# Reading a Minibinder's Interface with Adenine Phosphoribosyltransferase

Picture a patch of protein surface with an exposed strand edge, a proline-bearing loop leading into it, and further loops and helices gathered around. This was the part of our target, adenine phosphoribosyltransferase, that a 63-residue minibinder of three strands and two helices covered. Every structure and outcome we will see was computed, and nothing was measured at the bench.

Target sequence: MTINFKDYIASVQDYPEPGIIFRDISPLMADGKAYAAATDEIAAYAQDKGVEMIVGPEARGFIVGCPVAYKLGIGFAPARKKGKLPRPTVKASYDLEYGEATLYLHKDAIKPGQRVLVCDDLLATGGTIAATIRLVEQLGGIVVGTAFLIELSDLHGRDKIKDYDMFTLMSYTGA

Starting binder: LVLLELWNERLAKDIRAYLEEEGYDFGFVKAEARGRPVYVFWVALSSDIPALIRFIRRIYRAQ

The predicted pose of the binder on its target:
């Protein structure tokens, strides 16, 4: 028997009002068996890739990356917004509709040649994850894979990271 | 994580302004899906989601 992870996502068309698709992943995290199963799938992917370190952007990448790191007995490093990390950092920027966003990673987070998984809860257009990959590579890390709970496939985030291996637990087509 | 996907630009602008003014932890992207713009918000679970839902219902009633 296999878990259908979409059964643990509260998805409602036209909620709270017409023309909106609402999805809430909290039921997945609230069900201990489902959350463990989701974590186990990403951990198995990471193990097959020889991952030695996990990096995820704040704050929702932590929801995915930290349990996987714990299960594998390896480390996790957060990529964070400006001013949130106390020690020296590197940075990478990515475009938003109305400007830029910048992520930071501690200079000592990654060792040169280290095999890294980059993960987040959502892959939309790929900007955040591409910036996170650049942070890892600036420090000499090797991004051997990427992992997500949810892909919004109509937004083509896969194209922005086409040179990297990708695991996703669920995919949704928007409209 | 809470995802909101919508296709109405005016509504998206109002939601974005509300999230910014009220200090929500969120992300936003305007993208193109199947030849038309789509607006996607992702809002942290630590945020006041019921208040956001009430706001969205309020701006619909005002239309």
């Amino acid at each position: 028997m296999t878990i259908n992870f979409k059964d643990y996502i509260a998805s409602v068309q036209d909620y709270p009002e017409p023309g909106i698709i609402f999805r809430d992943i909290s039921p997945l995290m609230a069900d201990g068996k489902a959350y463990a199963a989701a974590t186990d799938e990403i951990a198995a992917y990471a193990q097959d890739k020889g991952v030695e370190m996990i990096v995820g952007p704040e704050a929702r990448g932590f929801i995915v990356g930290c349990p996987v790191a714990y299960k594998l007995g390896i480390g996790f490093a957060p990529a964070r917004k400006k001013g949130k990390l106390p020690r020296p950092t590197v940075k990478a920027s990515y475009d938003l509709e109305y400007g830029e966003a910048t992520l930071y990673l501690h200079k000592d987070a990654i060792k040169p040649g280290q095999r890294v998984l980059v993960c987040d809860d959502l892959l939309a257009t790929g900007g955040t994850i591409a910036a996170t990959i650049r942070l890892v590579e600036q420090l000499g890390g090797i991004v051997v894979g990427t992992a997500f709970l949810i892909e919004l496939s109509d937004l083509h985030g896969r194209d922005k990271i086409k040179d990297y291996d990708m695991f996703t637990l669920m995919s949704y087509t928007g409209a | 994580l809470v995802l909101l996907e919508l296709w109405n630009e005016r509504l998206a602008k109002d939601i974005r302004a509300y999230l910014e003014e009220e200090g929500y932890d969120f992300g936003f992207v305007k993208a193109e899906a199947r030849g038309r713009p789509v607006y996607v918000f992702w809002v942290a679970l630590s945020s006041d989601i019921p208040a956001l839902i009430r706001f969205i219902r309020r701006i619909y009633r005002a239309q």

The binder's opening strand and N-terminus made backbone hydrogen bonds with target I21, R23 and I25, while its second helix lay against target Y15 through P18. We will compare each design with the baseline, meaning the best design up to that point.

## Design 1: G27E

The G27E substitution boosted predicted affinity for the target. Glycine, in the binder's second strand, had made no lasting contact, whereas glutamate formed a salt bridge with target K81. Offering that lysine an opposite charge plausibly explained the gain, and G27E entered the baseline.

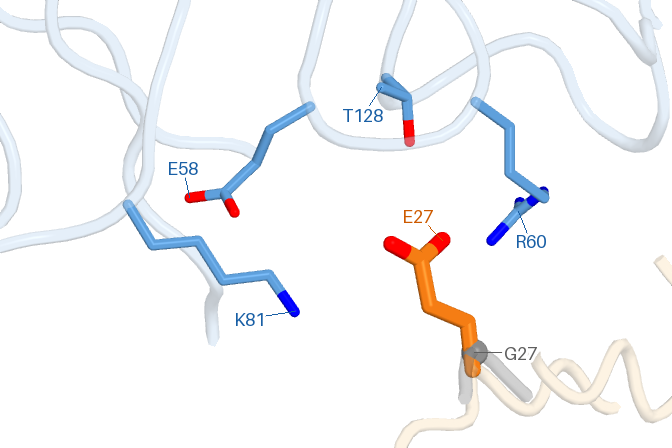
G27E is shown with target E58, R60, K81 and T128, with the old side chain gray, the new one orange and target residues blue. The close-ups each come from a single predicted structure, whose polar contacts are dashed; the text goes by what most predictions agree on, which may be fewer bonds.

## Design 2: Y60H

The Y60H variant was set against the baseline, and its predicted binding was indistinguishable. Tyrosine in the second helix had rested against target E17 and P18. Histidine let go of P18 but hydrogen-bonded to E17, and binder W7 picked up target G174. Perhaps the trade was even. The baseline stood.

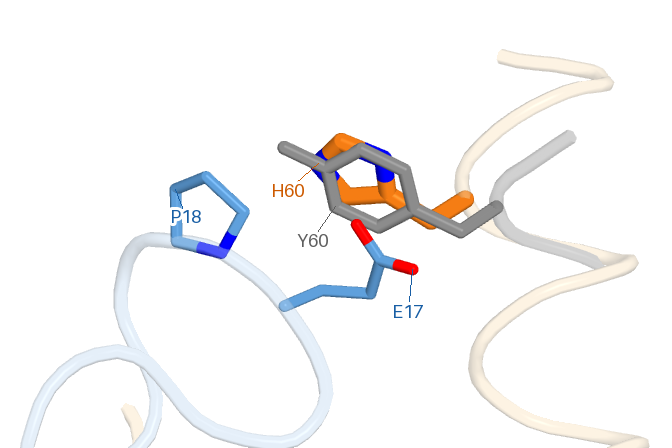
Y60H is shown beside target E17 and P18.

## Design 3: R16W, E32L, R34A and Y60S

With R16W, E32L, R34A and Y60S, the modelled complex held about as well as before. Tryptophan in the first helix still met target Y98, and position 32 stayed at the fringe. Alanine removed loop residue R34's salt bridge to target D154, and serine lost target P18, while binder R61 gained contact with target E17. The losses were apparently affordable in this combination, but nothing was carried forward.

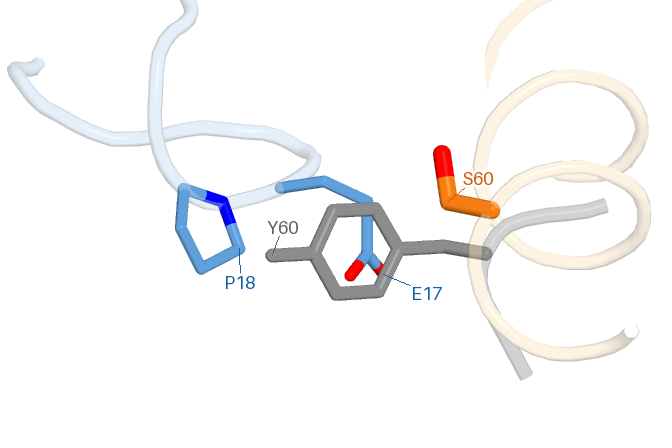
Y60S is shown beside target E17 and P18.

## Design 4: L3P and R57K

The L3P and R57K substitutions severely compromised predicted affinity. No reliable pose emerged, so we can reason only from the old contacts. Binder L3 had paired its backbone with target R23 and nestled against L122 and L152, while binder R57 had leaned on target P16 and E17. Proline lacks an amide hydrogen and fits strands poorly, making it the likelier culprit, although it was never tried alone. Both were dropped.

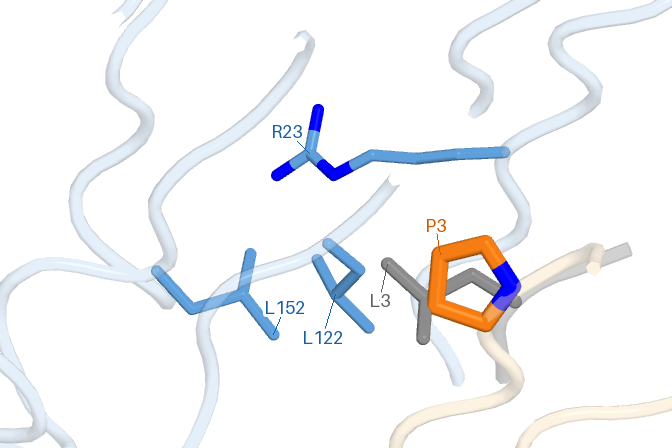
L3P is laid onto the earlier design's pose, with target R23, L122 and L152.

## Design 5: R16Y

Set against the baseline, the R16Y variant showed much the same computed binding. Tyrosine lay against target Y98, as arginine had, and as tryptophan had in design 3. That ring seemed content with several large neighbors. The baseline was unchanged.

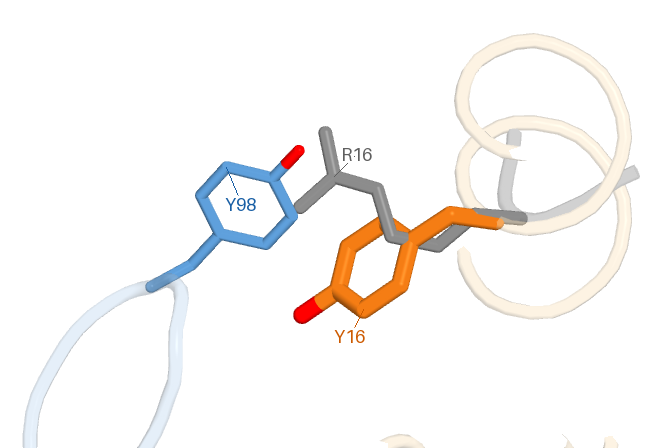
R16Y is shown next to target Y98.

## Design 6: L1M

Owing to L1M, the complex was predicted to strengthen. Notice that the contacts did not explain this: both N-terminal residues made a backbone hydrogen bond with target I25 and touched I25 and R60. The flexible, unbranched methionine may simply have fitted the space better. L1M joined the baseline.

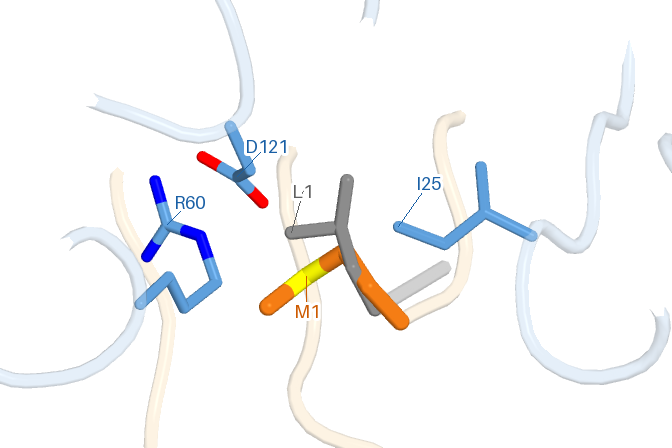
L1M is shown among target I25, R60 and D121.

## Design 7: M1R and R57H

Together, M1R and R57H compromised predicted affinity. Arginine kept the backbone bond to target I25 but brought a positive charge close to target R60. Histidine preserved the second helix's contacts with target P16 and E17 and added a hydrogen bond to E17. Repulsion at the N-terminus was the natural suspect, though the pair could not settle that. Neither was kept.

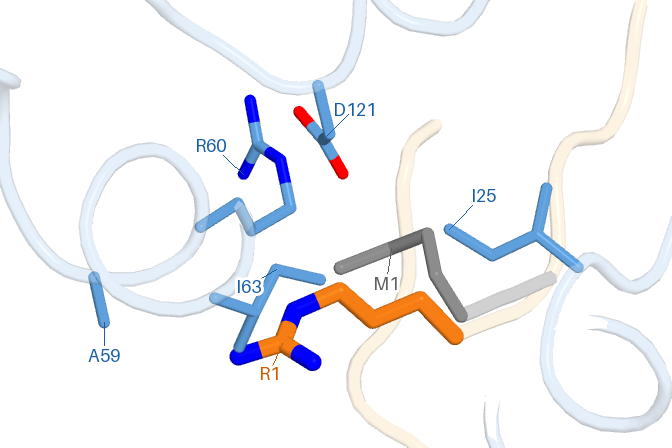
M1R is shown with target I25, A59, R60, I63 and D121.

## Design 8: R16Y and W42S

The variant carrying R16Y and W42S was compared with the baseline, and its predicted binding was superior. Position 16 again stayed against target Y98. In the third strand, tryptophan had covered target R60, L122 and A124, whereas the small serine hydrogen-bonded to R60.

Now consider the neighbors. Binder M1 and L3 gained contact with target L122, and binder E5 formed a salt bridge with target R23, though binder L6 lost target I20. Removing the bulky ring may have let the first strand settle in. Since R16Y alone had been neutral on an earlier baseline, W42S probably drove the gain. Both were carried forward.

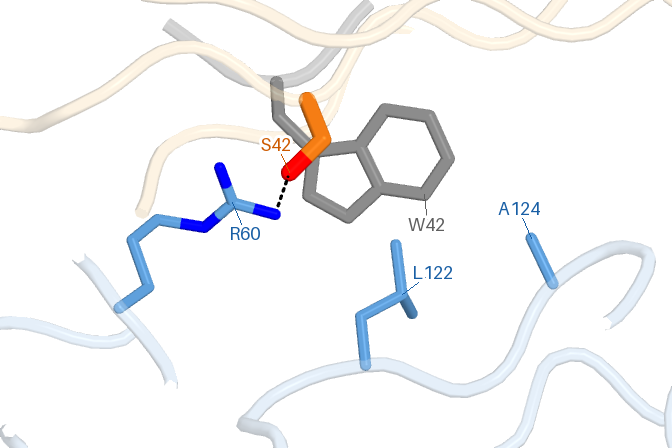
W42S is shown with target R60, L122 and A124.

## Design 9: E21R, P37A, R54E and I59A

Owing to E21R, P37A, R54E and I59A, the modelled complex strengthened. These positions, spread over both helices and the third strand, had no persistent contact with the target before or after. Elsewhere, binder L6 regained target I20 and binder I53 reached target F22, while other contacts lapsed, including binder E5's salt bridge. That shuffle offered no clear explanation, and an effect on the binder's own fold was possible. All four entered the baseline as a group.

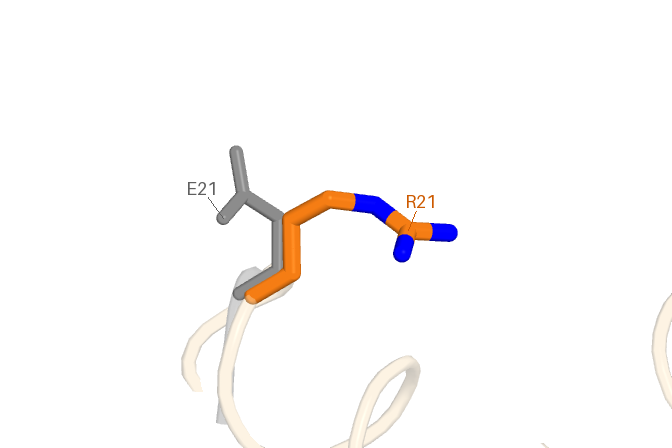
E21R is shown with no target residue near enough to draw.

## Design 10: A33R and I53E

With A33R and I53E, predicted affinity was essentially unchanged. Arginine in the second strand formed a salt bridge with target D154 and reached L155 and G174, but binder R34 lost its own bridge to that aspartate. Glutamate in the second helix hydrogen-bonded to target Y15 while giving up isoleucine's contact with target F22. Gains and losses may have cancelled, and the baseline stood.

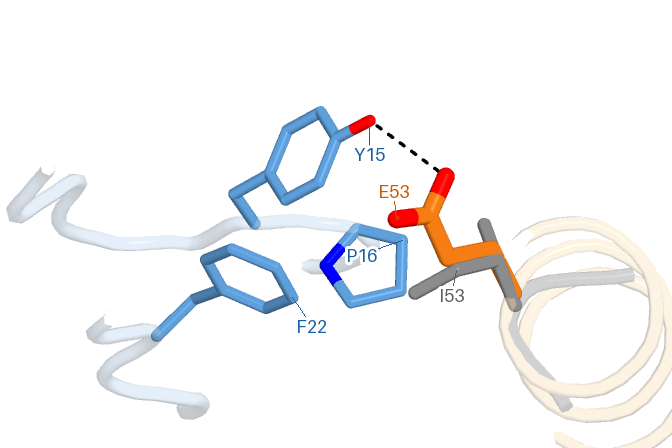
I53E is shown with target Y15, P16 and F22.

## Design 11: A33S

The A33S variant was indistinguishable from the baseline in computed binding. Alanine had touched target D154, and serine hydrogen-bonded to it. Such a bond often gains little, because it replaces bonds to water, and that may have applied here. Alanine stayed.

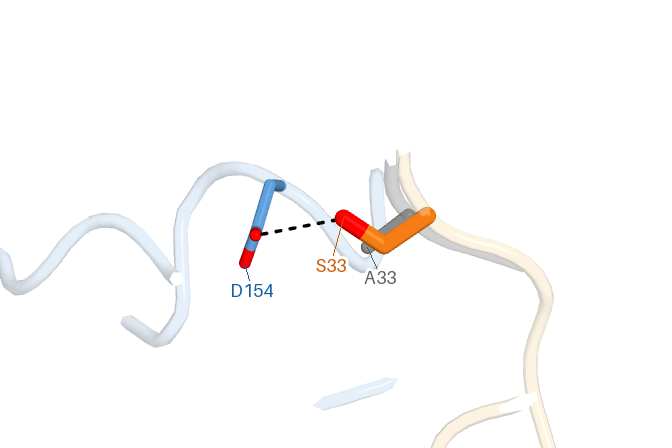
A33S is shown beside target D154.

## Design 12: L45H

After L45H, the complex was predicted to hold as before. Leucine, in a binder loop, had rested on target S26. Histidine kept that contact and added a hydrogen bond to target D24, while binder V40 lost target L155. The added bond brought no evident net benefit, and leucine remained.

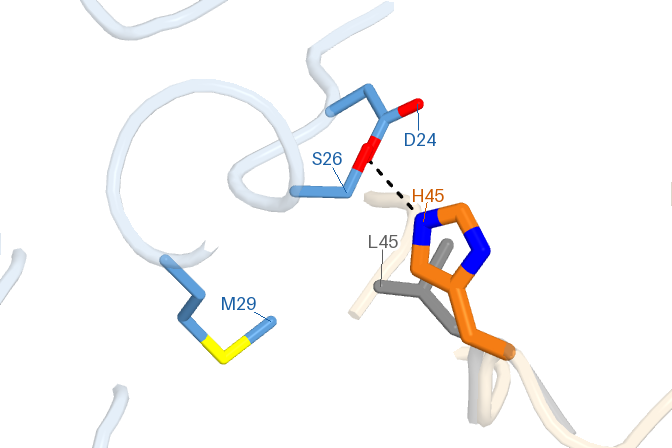
L45H is shown with target D24, S26 and M29.

## Design 13: D25R, V40N, R57I and Y60V

The D25R, V40N, R57I and Y60V substitutions sharply reduced predicted affinity. Binder V40, in the third strand, had sat against target L152 and L155. Asparagine retained only L155, and binder E5 also lost L152. Loop position 25 gave up a glancing approach to target A59 and K81, position 60 lost target P18, and isoleucine at 57 kept its predecessor's partners.

Losing P18 had been tolerated earlier, so suspicion fell on the polar asparagine facing the leucines, but no design isolated it. The set was discarded.

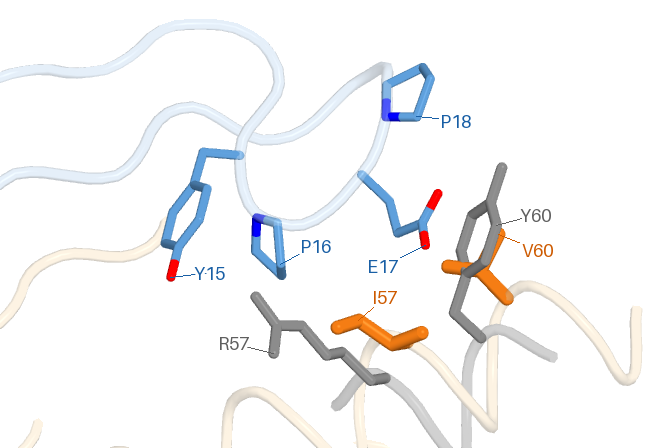
R57I and Y60V are shown with target Y15, P16, E17 and P18.

## Design 14: L4E, E5K, A31K and Y60Q

The variant with L4E, E5K, A31K and Y60Q was set against the baseline, and its predicted binding was far inferior. It could not be placed on the target with confidence. Previously, binder L4 had touched target F22, binder E5 had paired with the backbone of target I21, binder A31 had met target L155, and binder Y60 had lain along target E17 and P18. New charges facing hydrophobic residues could have been costly, though we cannot apportion the blame. None was retained.

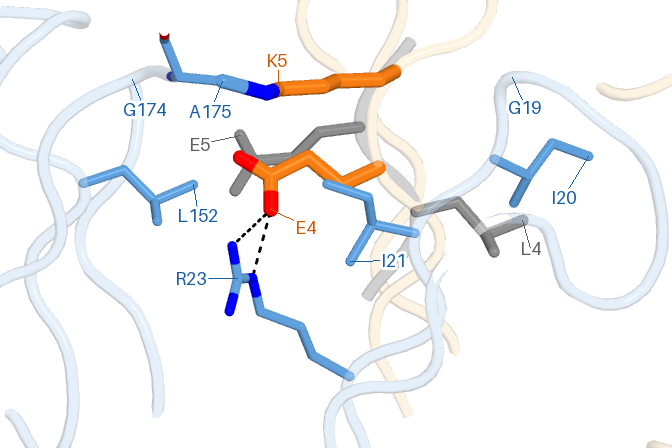
E5K and L4E are shown with target G19, I20, I21, R23, L152, G174 and A175.

## Design 15: L4N

Owing to L4N alone, the modelled complex weakened greatly. Leucine in the first strand had pressed against target F22, whereas asparagine touched target I20 instead. Binder I53 also lost F22, and binder F28 lost target E97. The aromatic ring of F22 apparently needed a hydrophobic partner here, a reading consistent with design 14. Leucine stayed.

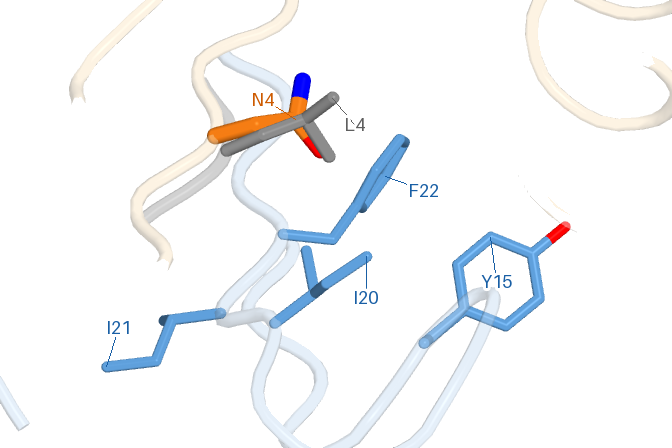
L4N is shown with target Y15, I20, I21 and F22.

## Design 16: E32Q

The E32Q substitution spared predicted affinity. Glutamate and glutamine alike only grazed target D154 and H156 from the second strand, so removing the charge probably mattered little. The baseline kept glutamate.

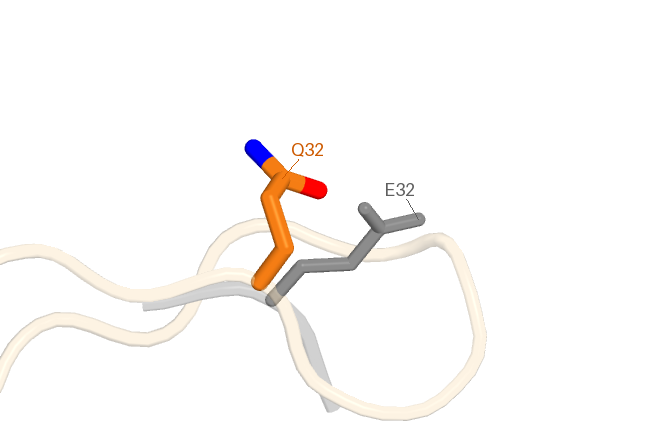
E32Q is shown with no target residue near enough to draw.

## Design 17: K13L

Compared with the baseline, the K13L variant was predicted to bind about equally well. Lysine in the first helix had merely brushed target Y98. Leucine made fuller contact with the ring, while binder V40 slipped from target L155, perhaps offsetting it. K13L was not adopted.

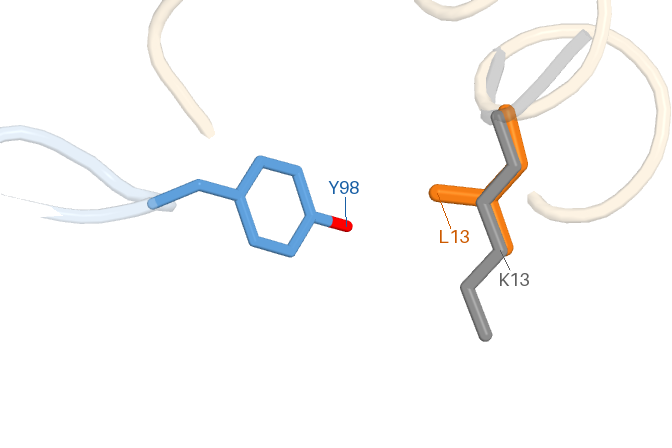
K13L is shown next to target Y98.

## The overall best design

Design 9 came out on top, with a confidently modelled interface and far better predicted binding than the start. It carried L1M, R16Y, E21R, G27E, P37A, W42S, R54E and I59A.

Final binder: MVLLELWNERLAKDIYAYLEREGYDFEFVKAEARGRAVYVFSVALSSDIPALIEFIRRAYRAQ

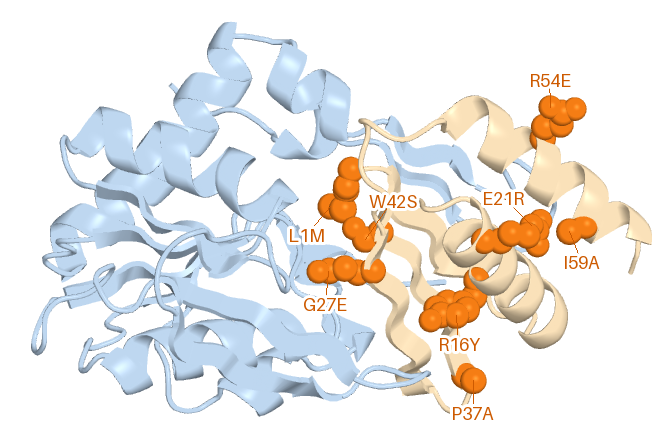
The whole final complex is shown with the target pale blue, the binder pale orange and the side chains that differ from the start as orange spheres.

## What this target wanted from a binder

So what should we take home? The predictions favored backbone pairing between binder positions 1, 3 and 5 and target I25, R23 and I21, supported by hydrophobic side chains. In the final model, binder M1 reached target L122 and I150, binder L3 met target L122 and L152, and binder V40 covered target L152 and L155. The clearest single case was leucine at position 4, against target F22.

Around that core, the predictions favored glutamate at 27, which first paired with target K81 and in the final model hydrogen-bonded to target T128, and probably a small polar residue at 42, facing target R60. Binder positions 13, 16, 32, 33, 45 and 60 tolerated change, and added hydrogen bonds at the last three bought no clear gain.

The predictions argued against a polar residue at position 4. With less certainty, because these came in combinations, they also argued against proline in the pairing strand, a positive charge at position 1 beside target R60, and polar or charged replacements for binder V40 and A31, which faced the target's leucines.